A binder for this YCII-related domain-containing protein, from an uncultured Thermomicrobiales bacterium, faces a mixed chemical problem. The site offers strand backbones that need hydrogen-bond partners, nonpolar side chains to shield from water, and charged groups close beside them.

Target sequence: MVLLMEARPSSRIGQDKEGVIGMALFAVVLEFSNDTERRGEVRPAHRQYLATLLEEGKLQQSGPFTDDTGALLIYDAADIAEVQEILSNDPYTPAGIIVGATIKEWNVVISRLEDKDKRP

Starting minibinder, 78 residues: SEELEKLKELVKANNGKIRVTIYQIDKETNEVIFTMISDYKVDPDDEDEIEELLDSLYDFMERYSTPYYRIKAKVELQ

Here is the predicted structure of the unmutated complex.
Amino acid sequence: MVLLMEARPSSRIGQDKEGVIGMALFAVVLEFSNDTERRGEVRPAHRQYLATLLEEGKLQQSGPFTDDTGALLIYDAADIAEVQEILSNDPYTPAGIIVGATIKEWNVVISRLEDKDKRP
Amino acid sequence: SEELEKLKELVKANNGKIRVTIYQIDKETNEVIFTMISDYKVDPDDEDEIEELLDSLYDFMERYSTPYYRIKAKVELQ
Repeated sequence: MVLLMEARPSSRIGQDKEGVIGMALFAVVLEFSNDTERRGEVRPAHRQYLATLLEEGKLQQSGPFTDDTGALLIYDAADIAEVQEILSNDPYTPAGIIVGATIKEWNVVISRLEDKDKRP
Repeated sequence: SEELEKLKELVKANNGKIRVTIYQIDKETNEVIFTMISDYKVDPDDEDEIEELLDSLYDFMERYSTPYYRIKAKVELQ
């Protein structure tokens, strides 16, 4: 059982009472293309975009996997639609560097990720 | 709409757990150049939430369709 969709003009009419969706966390696993040279060329723009997201409170953590196949990012967003928009506007996306993304909402139950940078 | 009723059916069939896959397709080559998978948990009894999901998907697909890229989506049980 599958719904297949193609783009069409929006038909939504009416007013949504804004349901305040609290901030939520989303884990996103990215898949990178094999074009590492192009990825390196676009990386400064990508990092500036991530820095903006970090400053806005929309990015919590980001880092590439050690096998160089992709990255894990933790976004702080209102919903999945915001995450989809954030990913689509990442310079890596129009540049063809991001070839796949998987988005899951995530609850932090146990955490230790703090202040490792304090070490000499 | 027919799409809304299908979405409601999918949402109910798996207790709100659905997978939406969005494909960006190059119109000249017909190659999928980007695949985005989003796993949702939607309240199957909240018809407003279900309708908002459908609308947000169409809004995204319309915004990111260009003369060079086609956007398609698939909704299935998670």

Structures and outcomes here are computed rather than measured, with each binding change reflecting how a structure prediction model rates that mutant's interface.

Initially, the binder's second strand pairs with target Val99, Ala101 and Ile103, and its third with target Leu3 and Met5. Its first helix covers target Met1 and Leu3, while its second reaches from target Met5 to the helix bearing Gln84 and Glu85. All mutations are in the binder.

## Mutant 1

In the second helix, Tyr58 rests against target Met5 and Arg8, and Tyr64 against target Ser88. Is Tyr58→Gln with Tyr64→His affinity-enhancing, affinity-reducing or neutral?

Affinity-enhancing, by prediction, and this becomes the running best. Gln58 only grazes target Met5, while His64 hydrogen-bonds to target Glu85. The new bond may outweigh the lost packing, though neither mutation is tested alone.

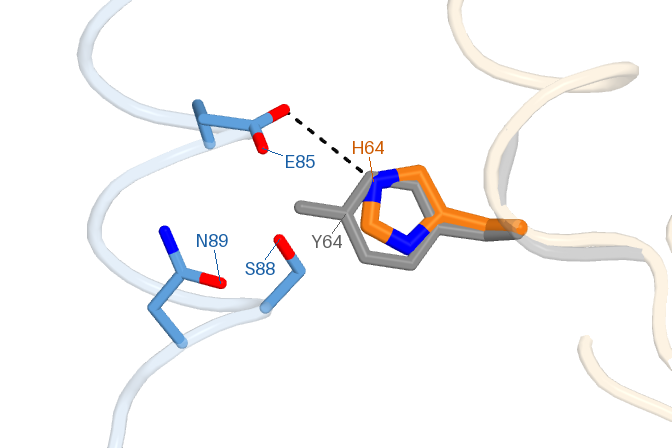
Tyr64→His beside target Glu85 and Ser88, with the old side chain gray, the new one orange and target residues blue. Dashes in these pictures mark polar contacts in a single prediction; the description keeps to bonds found in a majority of the models.

## Mutant 2

Binder Glu3 touches target Leu3 and pairs with Arg8, Gln24 has no steady partner, and second-strand Phe34 covers target Thr93 and Ile98 through Ala101. How would binding shift with Glu3→Phe, Gln24→Arg and Phe34→Met?

It is predicted to strengthen, and all three carry forward. Phe3 contacts target Leu3 and Met5, Arg24 brushes target Thr93, and Met34 keeps target Thr93, Ile98 and Val99. Added nonpolar contact may offset the lost salt bridge, but individual contributions are unresolved.

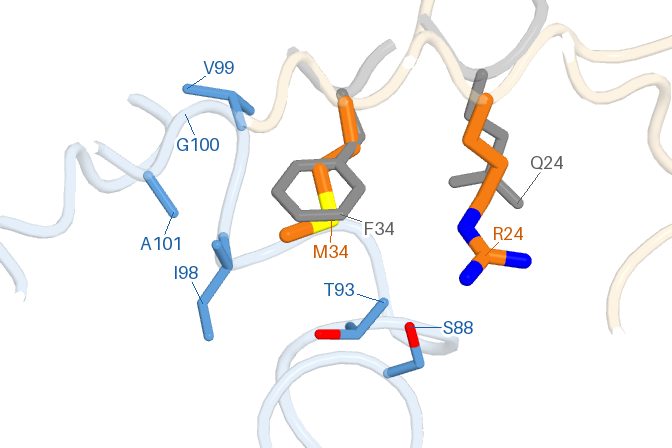
Phe34→Met and Gln24→Arg near target Thr93, Ile98 and Val99.

## Mutant 3

Binder Phe60 contacts target Gln84 and Ser88, Glu62 meets target Arg8, and Lys72 salt-bridges target Glu6. Would Phe60→His, Glu62→Gln and Lys72→Leu make binding weaker or stronger than the running best?

Probably neither: predicted binding is roughly equal, and the running best stands. Gln62 hydrogen-bonds to the target backbone at Arg8 and Ser10, perhaps compensating as His60 loses Ser88 and Leu72 loses the salt bridge.

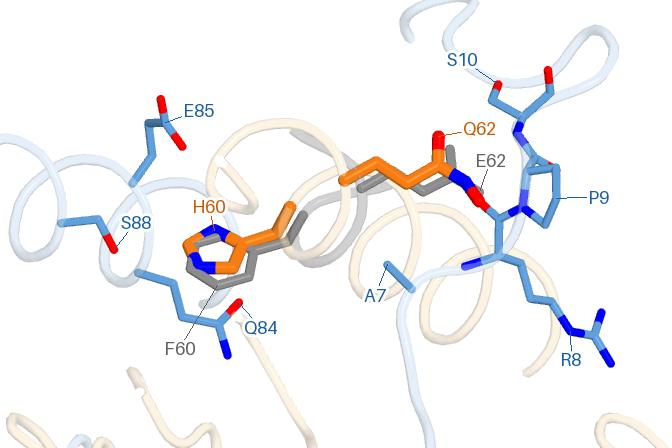
Glu62→Gln and Phe60→His with target Arg8, Ser10 and Gln84.

## Mutant 4

Binder Leu10 covers target Met1 and Leu3, Ser38 touches target Ile80 and hydrogen-bonds to Gln84, Arg63 pairs with target Glu85, and Ser65 skims target Ala7. Do Leu10→Asp, Ser38→Glu, Arg63→Leu and Ser65→Phe leave binding better or worse?

Far worse, as modelled, with no reliable placement of the binder. Putting carboxylates beside nonpolar residues while removing a salt bridge is a plausible cause.

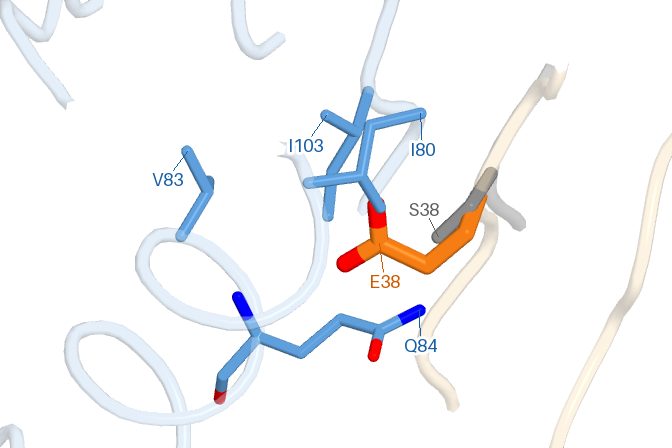
Ser38→Glu overlaid on the earlier pose, near target Ile80 and Gln84.

## Mutant 5

Binder Met34 lies against target Thr93, Ile98 and Val99, Met36 against target Gln84, Leu87 and Ile103, and Gln58 against target Arg8. With Met34→Lys, Met36→Phe and Gln58→Tyr, does the binder hold on more tightly?

Seemingly not; its predicted grip loosens greatly, and no trustworthy complex emerges. Lysine may be costly on a nonpolar patch, and a rigid ring may not fit where flexible Met36 does.

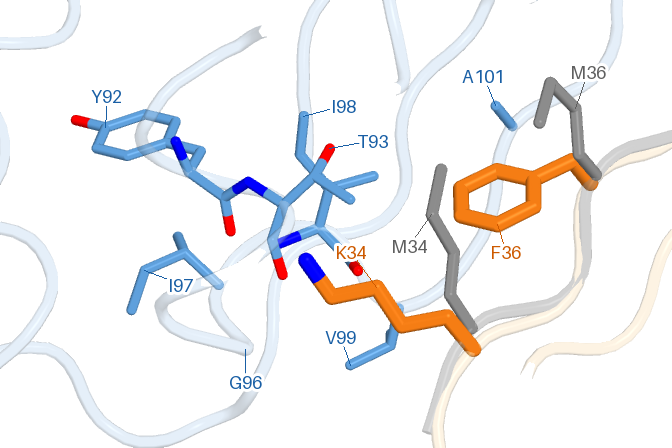
Met36→Phe and Met34→Lys superimposed on the earlier pose, with target Thr93, Ile98 and Val99.

## Mutant 6

Binder Gln58 meets target Arg8, and Phe60 target Gln84 and Ser88. On the third strand, Ala73 pairs with and touches target Met5, while Glu76 grazes target Met1 and Val2. Do Gln58→Met, Phe60→Trp, Ala73→Ile and Glu76→Thr enhance affinity, reduce it or neither?

They reduce predicted affinity. Ile73 preserves the backbone pairing and Thr76 contacts target Val2, but Trp60 loses target Ser88 and Met58 makes only glancing contact. The bulkier residues may fit less well.

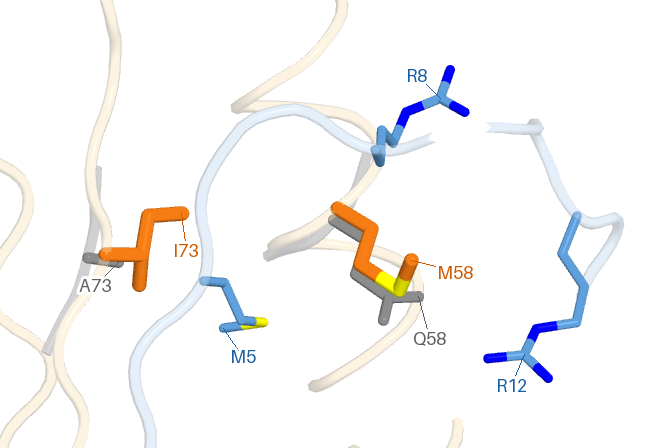
Ala73→Ile and Gln58→Met near target Met5 and Arg8.

## Mutant 7

Binder Phe3 covers target Leu3 and Met5, Ile33 skims target Ile98 and Val99, Leu57 touches target Met5, and Glu62 target Arg8. How would binding respond to Phe3→Glu, Ile33→Val, Leu57→Ile and Glu62→Asn?

It is expected to strengthen, giving a new running best. Glu3 restores its salt bridge to target Arg8, whose backbone now hydrogen-bonds to Asn62. Val33 and Ile57 keep their predecessors' partners. Holding that arginine by both side chain and backbone may explain the gain, although the four mutations are not separated.

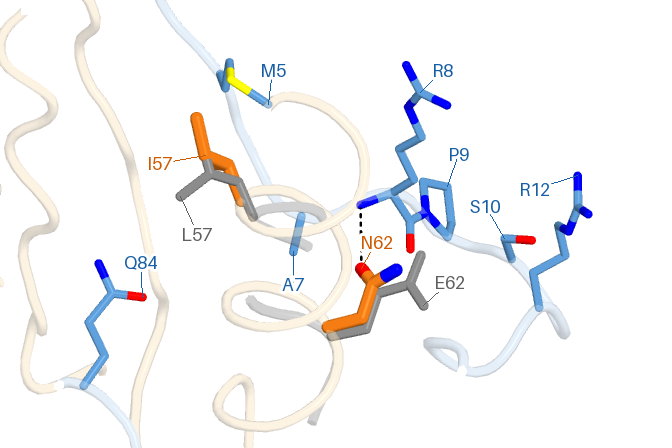
Glu62→Asn and Leu57→Ile with target Met5 and Arg8.

## Mutant 8

Binder Leu10 touches target Met1, Ile37 target Thr102, and Phe60 target Gln84 and Glu85, while Asp55 lacks a steady partner. Would Leu10→Phe, Ile37→Thr, Asp55→Gln and Phe60→Thr give weaker or stronger binding?

Much weaker, the model suggests. Phe10 spreads over more target, Gln55 reaches target Arg12, and Thr60 hydrogen-bonds to target Gln84. However, Thr37 loses target Thr102 despite keeping its backbone bonds, and His64 loses its bond to target Glu85. The threonines may give up more useful packing than the new contacts replace.

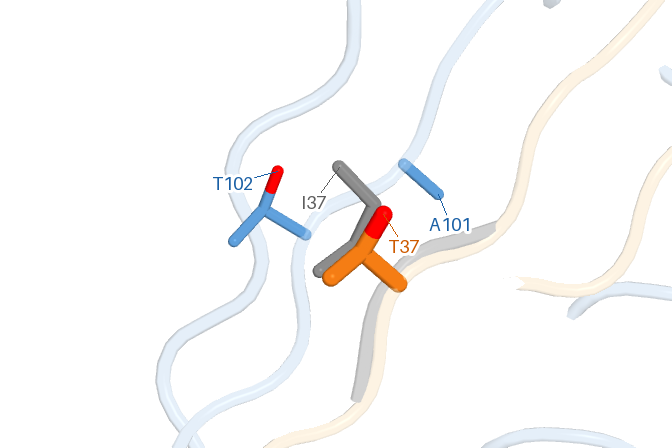
Ile37→Thr beside target Ala101 and Thr102.

## Mutant 9

Binder Met34 covers target Ile98 and Val99, Lys72 touches target Glu6, and Ala73 pairs with the backbone of target Met5. Is binding better or worse after Met34→Lys, Lys72→Ile and Ala73→Val?

Far worse in the prediction, which yields no dependable arrangement. Charge at position 34 is again a suspect, though branched side chains on the third strand could also interfere.

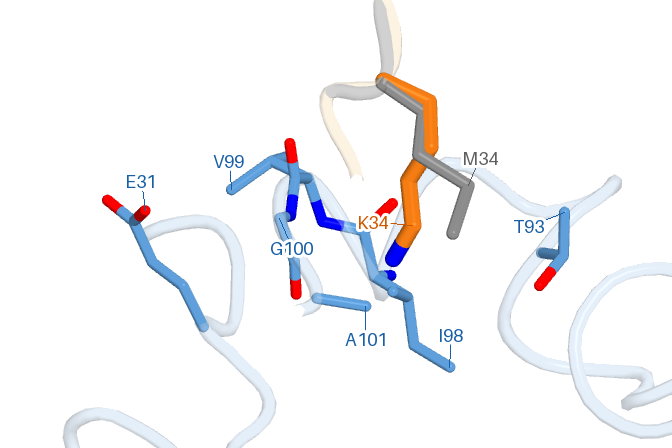
Met34→Lys placed on the earlier pose, beside target Ile98 and Val99.

## Mutant 10

Binder Gln58 contacts target Met5 and Arg8, His64 hydrogen-bonds to target Glu85, Lys72 meets target Glu6, and Lys74 target Val2 and Leu4. Do Gln58→Tyr, His64→Phe, Lys72→Leu and Lys74→Glu tighten the hold?

Apparently not; the computed grip loosens. Tyr58 adds a hydrogen bond to target Arg8, and Leu72 and Glu74 keep the same neighbours. Phe64 shifts to target Gln84 and Ser88, and its inability to hydrogen-bond to Glu85 may contribute to the decline.

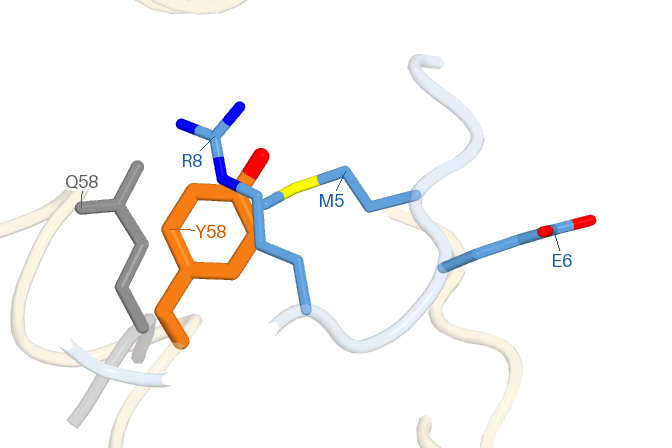
Gln58→Tyr with target Met5, Glu6 and Arg8.

## Mutant 11

Binder Arg24 brushes target Ser88 and Thr93, and Glu76 target Met1 and Val2. Phe60 lies against target Gln84 and Glu85, and Lys72 against target Glu6. Are Arg24→Gln, Phe60→Met, Lys72→Arg and Glu76→Tyr together affinity-enhancing, affinity-reducing or neutral?

Strongly affinity-reducing, by prediction. Arg72 salt-bridges target Glu6 and Tyr76 meets target Val2, but binder positions 60, 63 and 64 all lose interactions with target Glu85. The Phe60 ring may help seat this end of the helix.

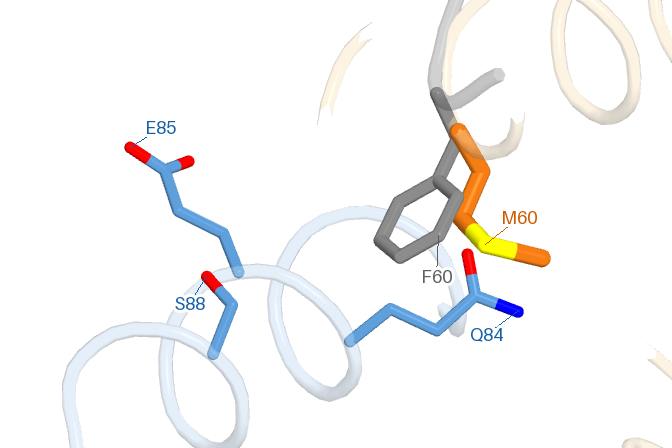
Phe60→Met near target Gln84, Glu85 and Ser88.

## Mutant 12

Binder Met34 sits on target Ile98 and Val99, Ser38 engages target Ile80 and Gln84, and Ala73 pairs with target Met5. How would Met34→Lys, Ser38→Thr and Ala73→Val shift binding?

It is predicted to weaken sharply, leaving the binder's position uncertain. Besides the lysine's charge, enlarging two small residues could crowd the paired strands.

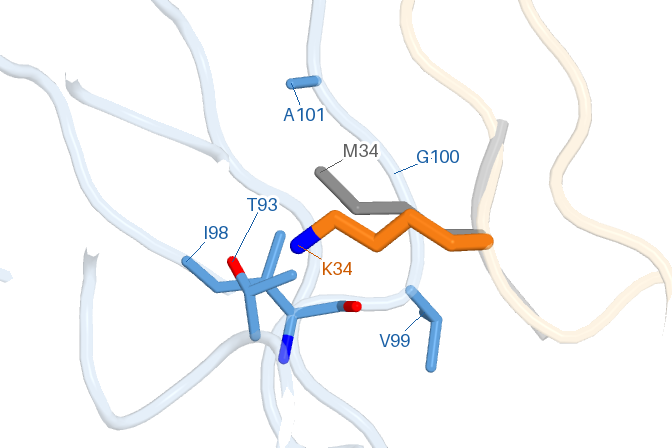
Met34→Lys overlaid on the earlier pose, among target Thr93, Ile98 and Val99.

## Mutant 13

First-helix Glu9 touches target Met1, and third-strand Glu76 grazes target Met1 and Val2. Would the mutant with Glu9→Lys and Glu76→Leu bind more weakly or more strongly?

Probably neither; modelled binding is about equal, so neither mutation is kept. Lys9 retains the contact, Leu76 settles against target Val2, and Lys72 gains a salt bridge to target Glu6. Neither glutamate's charge appears essential.

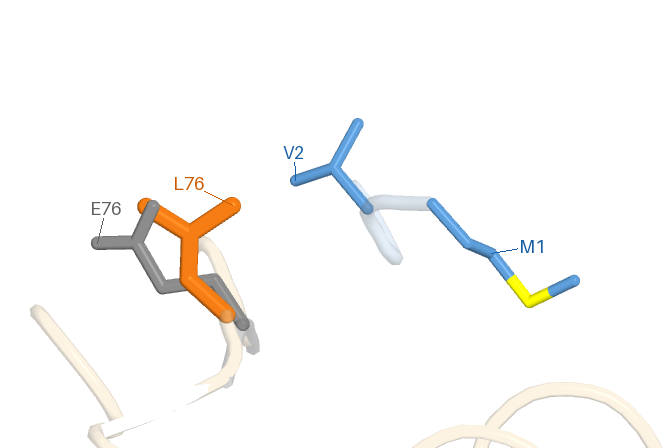
Glu76→Leu beside target Met1 and Val2.

## Mutant 14

Binder Ala13 makes no steady contact, while Gln58 meets target Met5 and Arg8. Do Ala13→Ile and Gln58→Tyr leave binding better or worse?

Neither; predicted binding looks similar, and the running best stays. Ile13 scarcely reaches target Met1, and Tyr58 keeps both partners. Tyrosine thus seems tolerated, pointing to the accompanying mutations as the trouble in mutants 5 and 10.

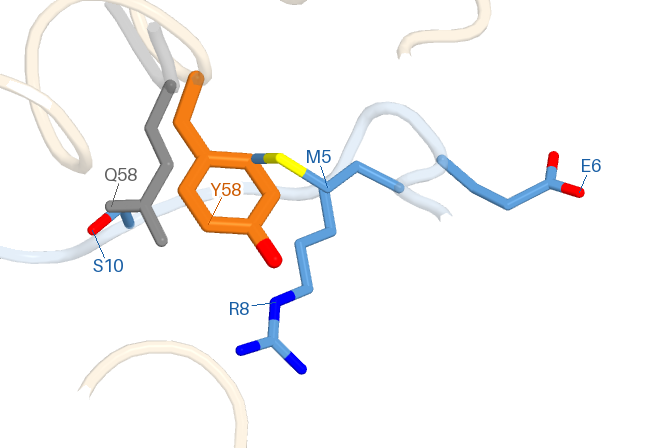
Gln58→Tyr near target Met5, Arg8 and Ser10.

## Mutant 15

Along the second helix, Asp55 has no steady partner, Asp59 skims target Gln15, and Asn62 bonds to the backbone of target Arg8. Does the binder hold more tightly with Asp55→Leu, Asp59→Glu and Asn62→Phe?

Seemingly not; its modelled grip stays similar, and the mutations are dropped. Leu55 touches target Arg12, Glu59 salt-bridges it, and Phe62 covers target Arg8, Pro9 and Ile13. These loop contacts may merely repay the lost hydrogen bond.

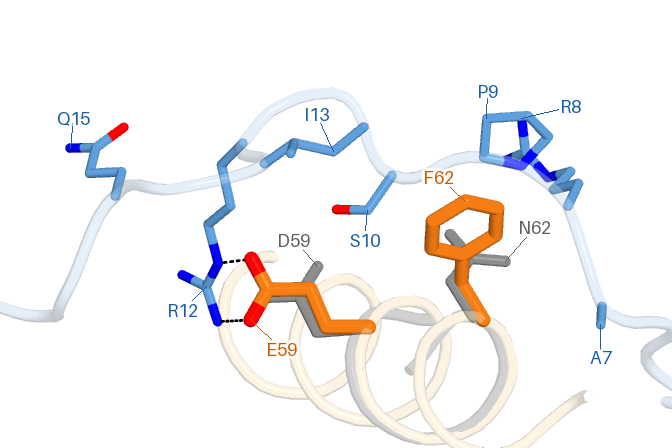
Asn62→Phe and Asp59→Glu with target Arg8, Pro9, Arg12 and Ile13.

## Mutant 16

Second-strand Tyr40 rests on target Ile80, and second-helix Ile57 on target Met5. Is Tyr40→Phe with Ile57→Lys affinity-enhancing, affinity-reducing or neutral?

Greatly affinity-reducing, as computed. Both contacts persist and Lys57 hydrogen-bonds to target Gln84, but binder Ile37, Asp39 and Phe60 lose packing. Burying a charge beside methionine probably costs more than one bond returns, though the missing tyrosine hydroxyl could also matter.

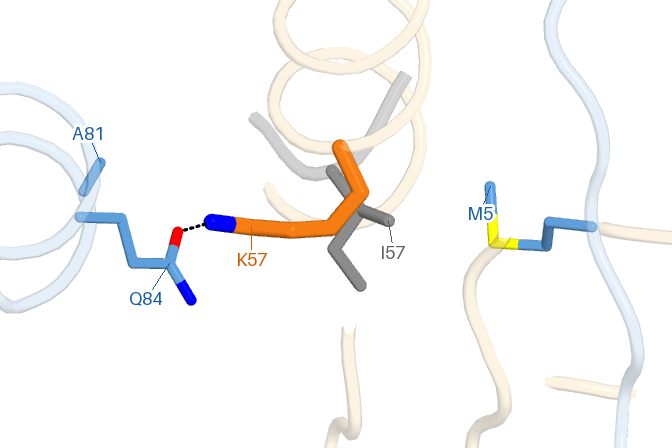
Ile57→Lys near target Met5 and Gln84.

## Mutant 17

Binder Val33 brushes target Ile98 and Val99, Met34 covers them, and Ala73 pairs with target Met5. What would Val33→Ile, Met34→Lys and Ala73→Val do to binding?

It is expected to weaken severely, and the model finds no convincing complex. Earlier designs accommodate Ile33, so suspicion falls on Lys34, Val73 or both.

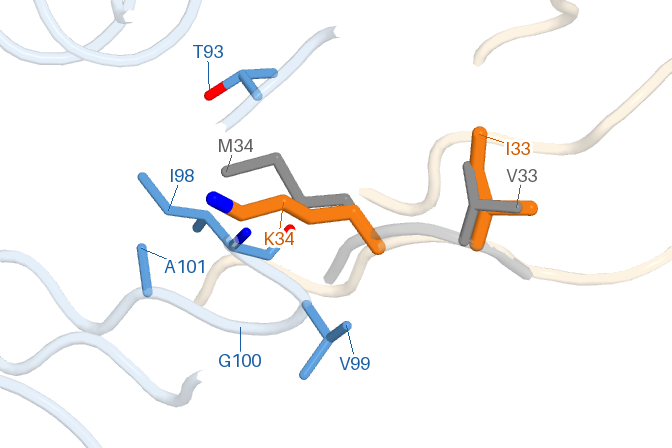
Met34→Lys and Val33→Ile set onto the earlier pose, near target Ile98 and Val99.

## Mutant 18

Binder Glu3 touches target Leu3 and salt-bridges Arg8, while Lys74 lies across target Val2 and Leu4. Would Glu3→His and Lys74→Gln make binding weaker or stronger?

Most likely neither; the prediction is roughly level, and the running best remains. Gln74 keeps both contacts, while His3 trades the salt bridge for packing against target Met5, apparently an even exchange.

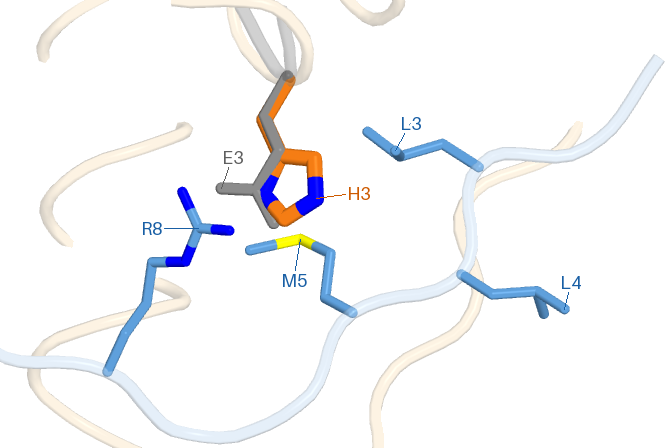
Glu3→His with target Leu3, Met5 and Arg8.

## Mutant 19

Binder Ser38 and Tyr40 both touch target Ile80, and the serine hydrogen-bonds to target Gln84. Is binding better or worse with Ser38→Gln and Tyr40→Asn?

Much worse, according to the model. Gln38 retains both interactions, but Asn40 hardly reaches target Ile80, and Met34 loses target Val99. Uncovering the isoleucine is a likely cost, and the longer glutamine may disturb the strand.

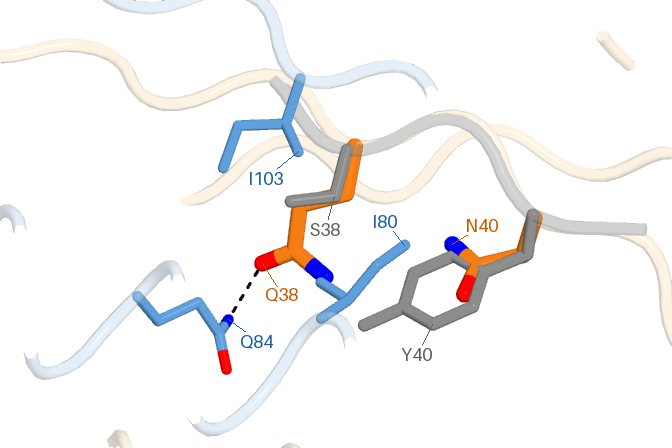
Ser38→Gln and Tyr40→Asn beside target Ile80, Gln84 and Ile103.

## What this target wants

The overall best is mutant 7, with a confidently modelled interface and predicted binding far better than the start. It carries Gln24→Arg, Ile33→Val, Phe34→Met, Leu57→Ile, Tyr58→Gln, Glu62→Asn and Tyr64→His.

Final sequence: SEELEKLKELVKANNGKIRVTIYRIDKETNEVVMTMISDYKVDPDDEDEIEELLDSIQDFMNRHSTPYYRIKAKVELQ

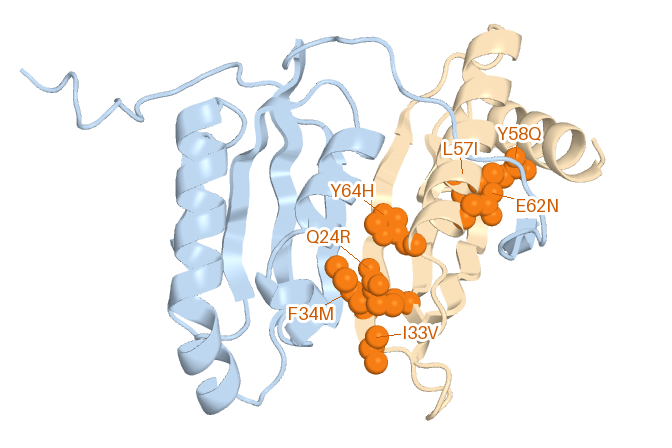
The final complex, with the target pale blue, the binder pale orange and side chains that differ from the start as orange spheres.

The predictions favor backbone pairing with both target strands, through binder positions 35, 37 and 39 on one side and 73 and 75 on the other. Around it they favor nonpolar cover: Met34 on target Ile98 and Val99, Met36 on target Ile103, Ile37 on target Thr102, an aromatic residue at 40 on target Ile80, and Ile57 and Met61 on target Met5.

The favored second helix offers Phe60, Arg63 and a hydrogen-bonding His64 to target Glu85, and Asn62 to the backbone of target Arg8. Binder positions 3, 9, 58, 62, 74 and 76 accept some variety, and extra contacts with target Arg12 bring no evident gain.

Because the mutations come in groups, what to avoid remains an inference. The predictions disfavor designs that put lysine at 34 or 57, enlarge Ser38 or Ala73, place small polar residues at 37 or 40, or let go of target Glu85.